The target was a TauD/TfdA-like domain-containing protein from Hyphomicrobiales.

Target sequence: MTGPERSPSAVATVRDEVEERGYVLLKTYRPNTSGEEIASALGKVLTLGEGSPVHQLRPTPKDQTTPNTYSGIYGLDVFPFHTDMAHWRHPPRYIMLRCLVGFEEVPTLLADGAEIVREADDNVLARALVQPRRPVKGRLPLLRIFQPSEGFGLIRWDDKFFRPASRAGEHGVERFRAALGTVSKHSIALVERGDTVVIDNWRMLHARSPVPPACEGRILERAYLEQLH

Starting minibinder sequence: GYYTPEEVIKFLEDMKKKLRILKKKIDEKDPKDAIDDTKKLVNKYKEKIVELEGLFEDLMALLNVMALDVALGDFDDAKEIYRMIKKQLGV

Structure prediction before any mutation:
Amino acid sequence: MTGPERSPSAVATVRDEVEERGYVLLKTYRPNTSGEEIASALGKVLTLGEGSPVHQLRPTPKDQTTPNTYSGIYGLDVFPFHTDMAHWRHPPRYIMLRCLVGFEEVPTLLADGAEIVREADDNVLARALVQPRRPVKGRLPLLRIFQPSEGFGLIRWDDKFFRPASRAGEHGVERFRAALGTVSKHSIALVERGDTVVIDNWRMLHARSPVPPACEGRILERAYLEQLH
Amino acid sequence: GYYTPEEVIKFLEDMKKKLRILKKKIDEKDPKDAIDDTKKLVNKYKEKIVELEGLFEDLMALLNVMALDVALGDFDDAKEIYRMIKKQLGV
Repeated sequence: MTGPERSPSAVATVRDEVEERGYVLLKTYRPNTSGEEIASALGKVLTLGEGSPVHQLRPTPKDQTTPNTYSGIYGLDVFPFHTDMAHWRHPPRYIMLRCLVGFEEVPTLLADGAEIVREADDNVLARALVQPRRPVKGRLPLLRIFQPSEGFGLIRWDDKFFRPASRAGEHGVERFRAALGTVSKHSIALVERGDTVVIDNWRMLHARSPVPPACEGRILERAYLEQLH
Repeated sequence: GYYTPEEVIKFLEDMKKKLRILKKKIDEKDPKDAIDDTKKLVNKYKEKIVELEGLFEDLMALLNVMALDVALGDFDDAKEIYRMIKKQLGV
């Protein structure tokens, strides 16, 4: 494909699409360019530790993983809707997922947190306090499912890693879960090398479909961005 | 842990005093000799500041919820939030 569908002519167009829709899919976007160069071209790359800010994601069966990790919990099964680092005080703003080896049988699913907030009532979710189930750096921070601010704000969700911290939190978790079950889902397939999606992690929930044995060769790259250029 | 307002004020006053003492040591000592003392003190205060930032952010979440509770007339929830604030402050 000589001209990728929905490939922006400029980085500012990517930012506008993500701001409007919560994500953008760039089909076969510069497929021979390294993930680090692509991430830097899209925005300000967030480094969360030592080593490369770009991480390869490979399907791994549960019995070959470290317990108490996402791979150890979900393995090749469905990875339910969540936001990344939902149990952190300050989750990363943007996620880049980029295909190295893809399979149409393993789509990425997206749900719009703005639709969830409207369905579940913004005041209900903004009063819903949650905490991580396990200490983060020795602490159990108090977090709101929805933190409104100018524009939209921040939504966080992770059924596995946080729990309600108040009666309003119990109600908000129930309302969020119900709304998530009714809102529309978007399916995107990262199939060809260079297929790249940028996701607003403060707005969009994402999920991964189950990985059939034939698709265990799936390789994605993930990077986090503070800002889009 | 929990901090009362008095404990936070005392911590800030203690930090000011120790930073003044460190400044005098740096002015009076060979800079090479003071480097390790400076690094240890800076790290100790950075760790404590991070702890206080966490406490502050928890309190801000509770205050934002309480303000919304009051604006919506949900005084039962506001009372629960008030008890949580007292617990965070150790009062």

Nothing here was measured; every structure and outcome is a computed prediction.

## Mutant 1

The binder received L to Y at position 55 and E to M at position 57, both in helix 3. L55 had grazed target R139, while E57 had salt-bridged target R89 and hydrogen-bonded to target H90.

The predicted outcome for engagement was essentially no change, and the starting design remained the current lead. M57 rested against target R89 and H90, suggesting that packing could replace the polar bonds.

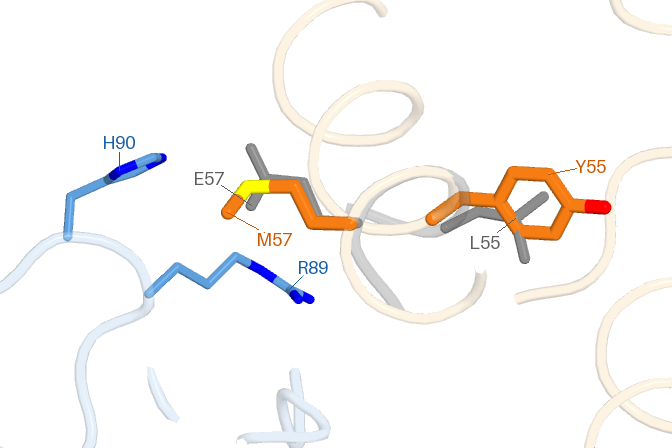
Mutations E57M and L55Y, with old side chains gray, new ones orange, and target R89 and H90 blue. Here and below, any dashes link polar atoms that lie close in one sampled model; the discussion ignores those that don't recur across predictions.

## Mutant 2

D to N at position 58 accompanied Q to E at position 88, in helix 4. D58 had engaged the target's R89 side chain and L142 backbone; Q88 had only brushed L142.

The modelled interaction became stronger, making this the current lead. N58 hydrogen-bonded to target R89 and the backbone of target L140 and L142, while E88 salt-bridged target R139. Either mutation could have supplied the gain.

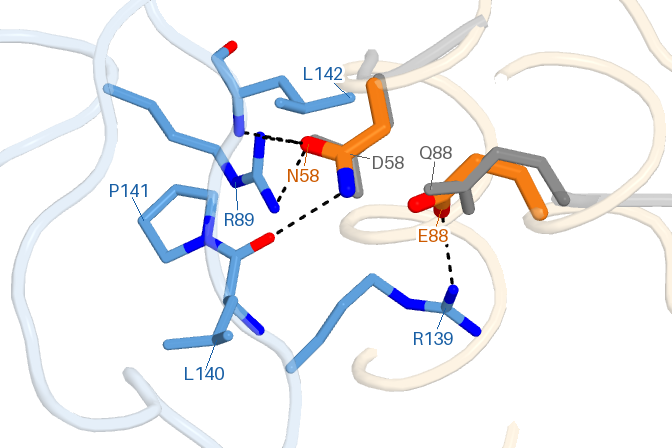
D58N and Q88E beside target R89, R139, L140 and L142.

## Mutant 3

N to D at position 58 came with A to E at position 71. N58 had bonded to the target's R89 and loop backbone; A71 had no lasting contact.

Predicted binding was about unchanged, and neither mutation was kept. D58 lost the bond to target L140 but salt-bridged target R89 and R139, apparently an even trade.

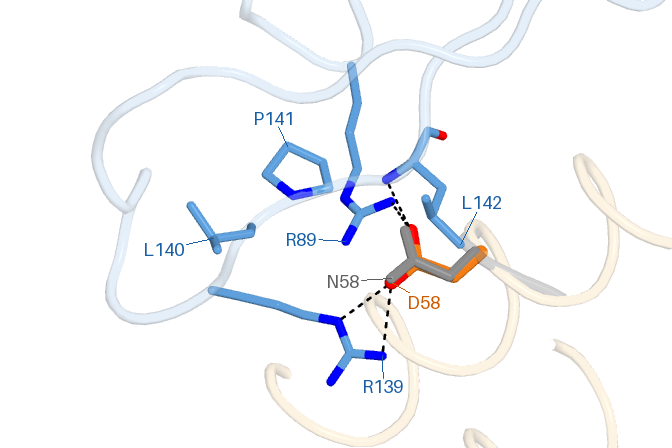
N58D beside target R89, R139, L140 and L142.

## Mutant 4

N to G at position 58 removed that hydrogen-bonding side chain, and L to F at position 62 enlarged a residue lying against target L142.

Predicted affinity worsened sharply. F62 reached target L129 and L140, but G58 hardly met the target, and binder M84 lost target L142. Missing hydrogen bonds, glycine's flexibility or aromatic crowding could have been responsible.

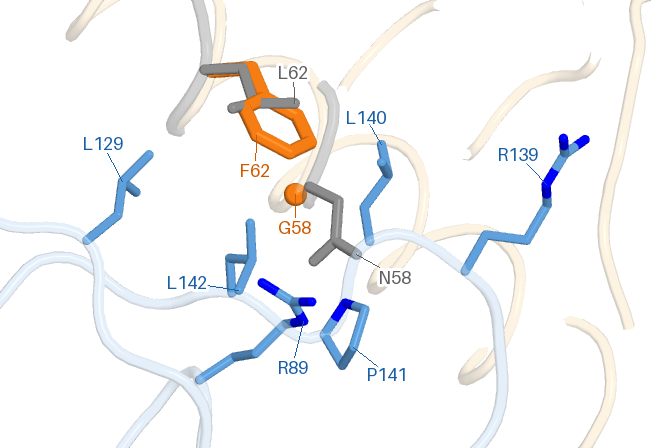
N58G and L62F near target R89, L129, L140 and L142.

## Mutant 5

G to D at position 54 was paired with M to F at position 66. The G54 backbone had hydrogen-bonded to target R89; M66 had no regular target partner.

Carrying both, the binder was expected to bind like the current lead, which stayed. D54 added a salt bridge to target R89, perhaps offset by losses elsewhere, including binder N58's bond to target L140.

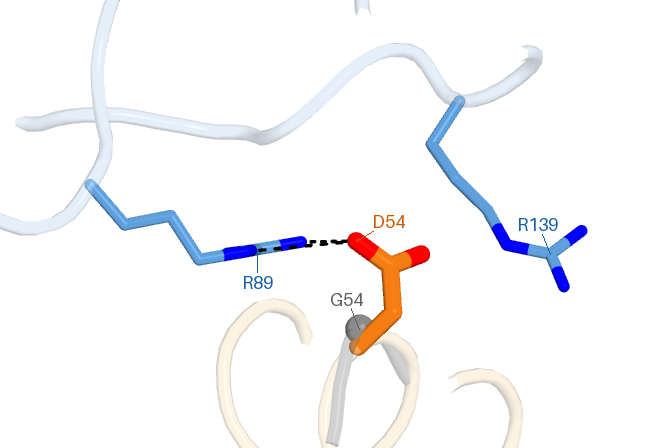
G54D beside target R89 and R139.

## Mutant 6

This mutant combined E to W at position 57, V to Y at 65, D to E at 74 and D to F at 77. On the target, E57 had touched R89, and V65 had nestled among R127, L129 and R144. D74 had salt-bridged target R127, which D77 only skimmed.

The computed verdict was far worse binding. No reliable pose emerged, so contacts could not explain the loss, although tyrosine may have been too large for valine's niche.

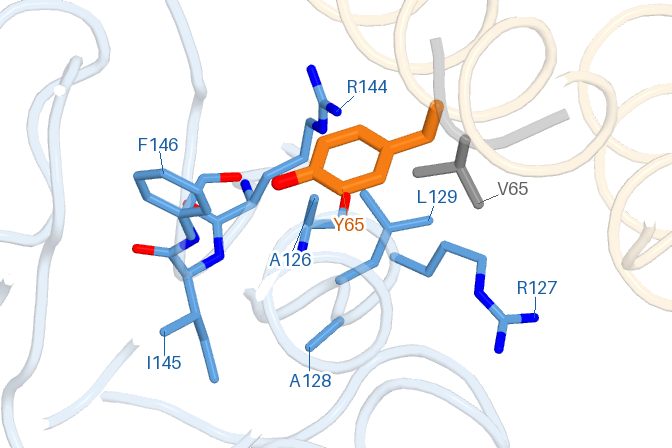
V65Y laid onto the earlier design's pose, near target R127, L129 and R144.

## Mutant 7

N to D at position 58, facing target R89 and L142, joined L to F at position 68, where leucine had lain against target A126 and R127.

The predicted outcome was a loss. F68 additionally touched target N123 and P148. Since D58 had been tolerated in mutant 3, the bulky ring was the likelier cause, despite its wider reach.

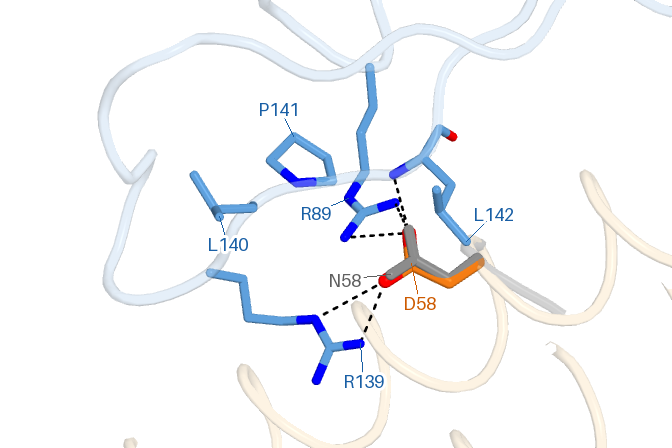
N58D with target R89, R139, P141 and L142.

## Mutant 8

L to D at position 55 and E to Q at position 57 altered residues resting against target R139 and R89, respectively.

Relative to the current lead, the modelled interaction was much weaker. Yet D55 salt-bridged target R139 and Q57 still met target R89, so the contacts offered little explanation.

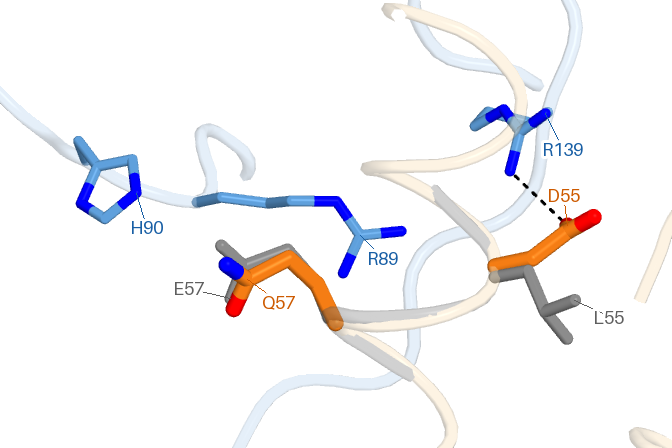
E57Q and L55D beside target R89, H90 and R139.

## Mutant 9

L to Y at position 62 accompanied D to E at position 69. L62 had touched target L142, and D69 had salt-bridged target R127.

The pair greatly weakened predicted binding. E69 kept the bridge and Y62 added target L129, while binder A61 shifted from target R144 to L142. Together with mutant 4, this hinted that position 62 accommodated rings poorly, though neither mutant isolated the effect.

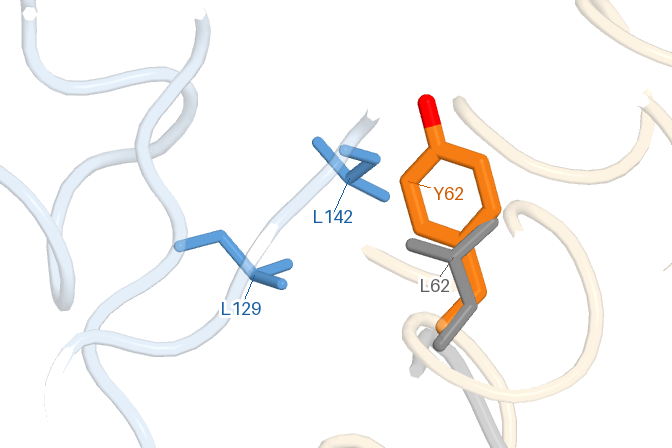
L62Y beside target L129 and L142.

## Mutant 10

L to D at position 52, in a loop, came with G to D at position 54. L52 had lacked a stable contact; G54 had offered its backbone to target R89.

Predicted affinity improved, and this became the current lead. D52 salt-bridged target R139 and D54 target R89, placing carboxylates against positively charged loops. Since D54 had brought no gain in mutant 5, D52 or the combination probably mattered.

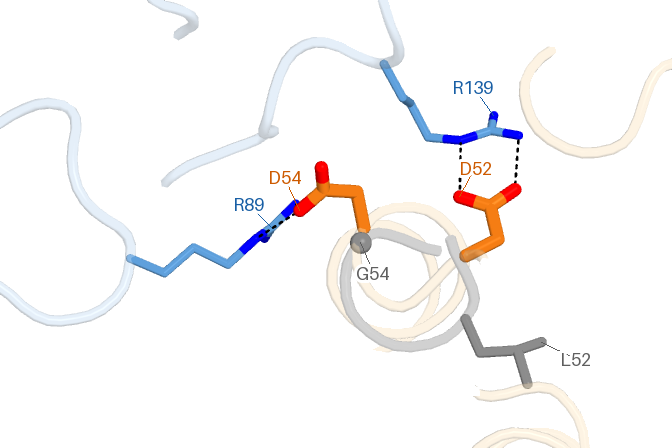
G54D and L52D beside target R89 and R139.

## Mutant 11

T to I at position 38, a helix 2 site without target contact, joined N to D at position 58, which had bonded to target R89, L140 and L142.

This binder was predicted to match the current lead and was not kept. D58 salt-bridged target R89 and R139 as binder D52 lost R139, suggesting that the acids competed for that arginine.

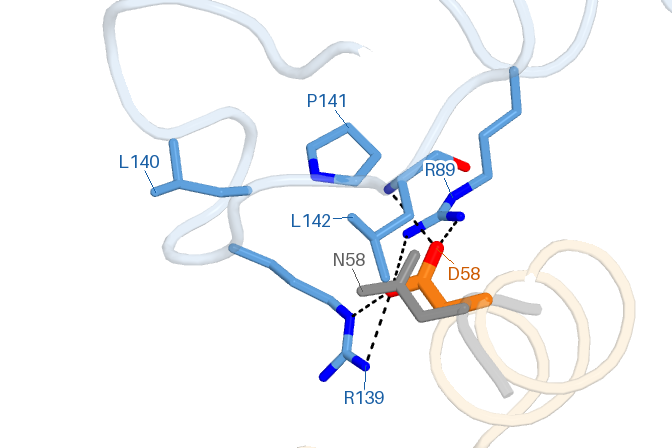
N58D near target R89, R139 and L142.

## Mutant 12

The mutations were P to V at position 31, V to L at 42, N to D at 58 and M to F at 66. Only N58 had consistently touched the target, at R89 and L140 through L142.

The computed verdict was improved binding, and all four entered the current lead. D58 again bridged target R89 and R139, while binder Y2 and E57 gained target H90. The other mutated residues stayed off the interface and may have adjusted the fold, but none could be credited alone.

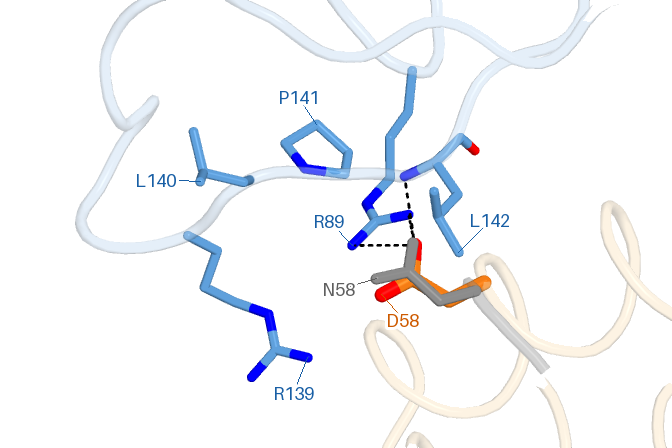
N58D with target R89 and R139 through L142.

## Mutant 13

D to F at position 54 accompanied L to F at position 55. D54 had salt-bridged target R89 and R139; L55 had grazed the latter.

The predicted outcome was a large loss. F54 lay against target V136, K137, R139 and P141, F55 remained marginal, and binder Y2 and E57 lost target H90. Nonpolar packing probably could not replace the charge pairing.

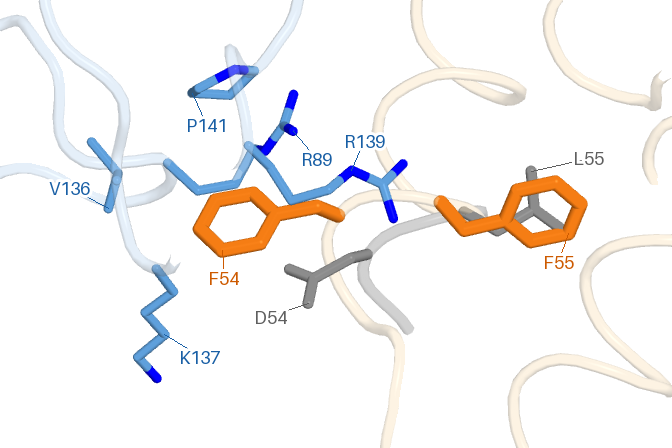
D54F and L55F near target R89, V136, K137, R139 and P141.

## Mutant 14

L to A at position 55 shortened the residue skimming target R139. E to R at position 80, in helix 4, replaced one hydrogen-bonded to the backbone of target R167.

The modelled interaction was far weaker than the current lead's. R80 put positive charge beside target R167, making repulsion plausible, although A55 could also have contributed.

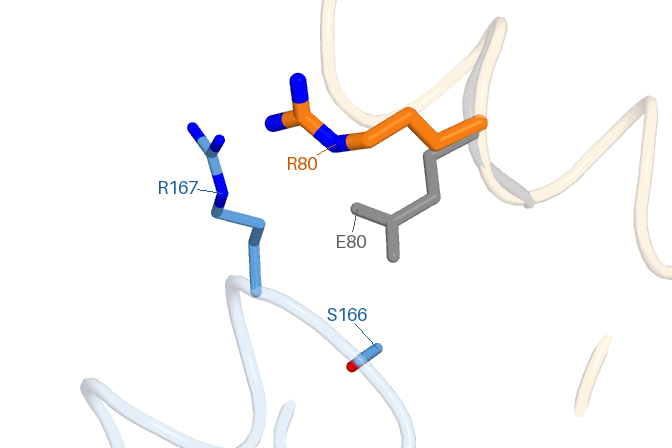
E80R beside target S166 and R167.

## Mutant 15

A to V at position 61 came with E to L at position 80. A61 had touched target R144, and E80 target R167.

The mutations left predicted binding about unchanged and were not kept. V61 added target L142, while L80 made no lasting contact. The lost hydrogen bond seemed dispensable, or was offset by packing.

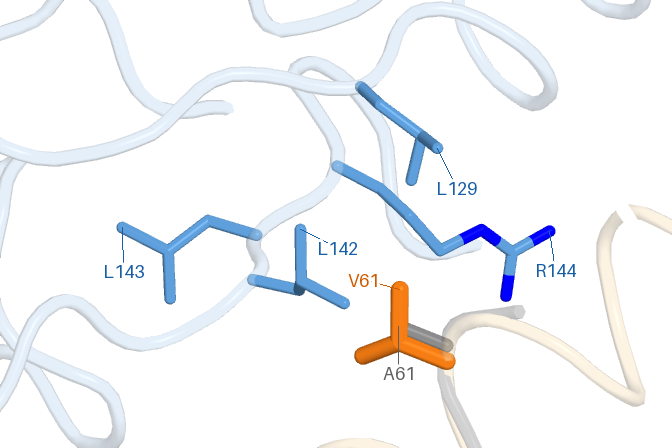
A61V near target L129, L142 and R144.

## Mutant 16

Y to W at position 2, a loop site against target H90, joined E to L at position 80, the partner of target R167.

Predicted affinity was maintained, and the current lead stood. W2 still met target H90, and L80 scarcely reached target R167, again suggesting that E80's bond mattered little.

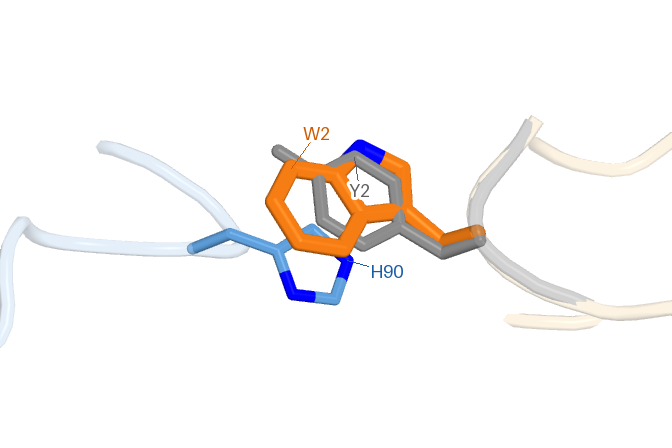
Y2W beside target H90.

## What the predictions favored

Mutant 12 was best overall, with a confidently modelled interface and far better predicted binding than the start. It carried V31, L42, D52, D54, F66 and E88, with position 58 restored to aspartate.

Final sequence: GYYTPEEVIKFLEDMKKKLRILKKKIDEKDVKDAIDDTKKLLNKYKEKIVEDEDLFEDLMALLNVFALDVALGDFDDAKEIYRMIKKELGV

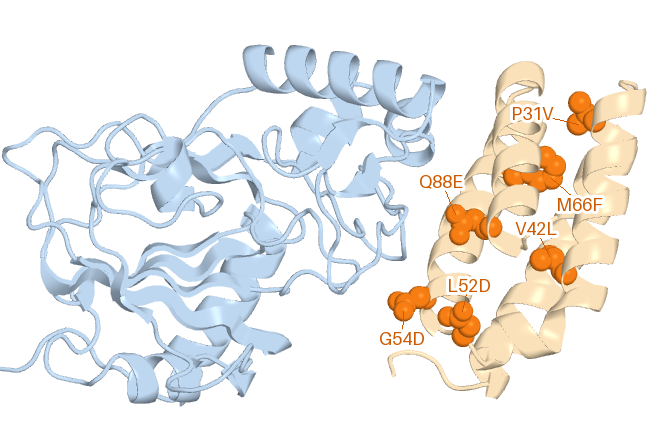
The final complex, with the target pale blue, the binder pale orange and side chains that differ from the start as orange spheres.

The predictions favored acids facing the target's arginines: binder D54 and D58 against R89 and R139, and binder D69 and D74 against R127. Position 58 also hydrogen-bonded to the backbone of target L142, a role that asparagine filled too. Between these polar sites, aliphatic binder residues A61, L62, V65, L68, L72 and M84 covered the target around R127, L129, L142 and R144. Binder Y2 and E57 met target H90, and mutants with tryptophan at 2 or methionine at 57 were tolerated.

The predictions argued against aromatic rings at binder positions 54, 62, 65 and 68, glycine at 58 and arginine at 80, and urged caution at 55. Each warning was inferred from combined mutations. Additional contacts alone did not ensure better predicted binding.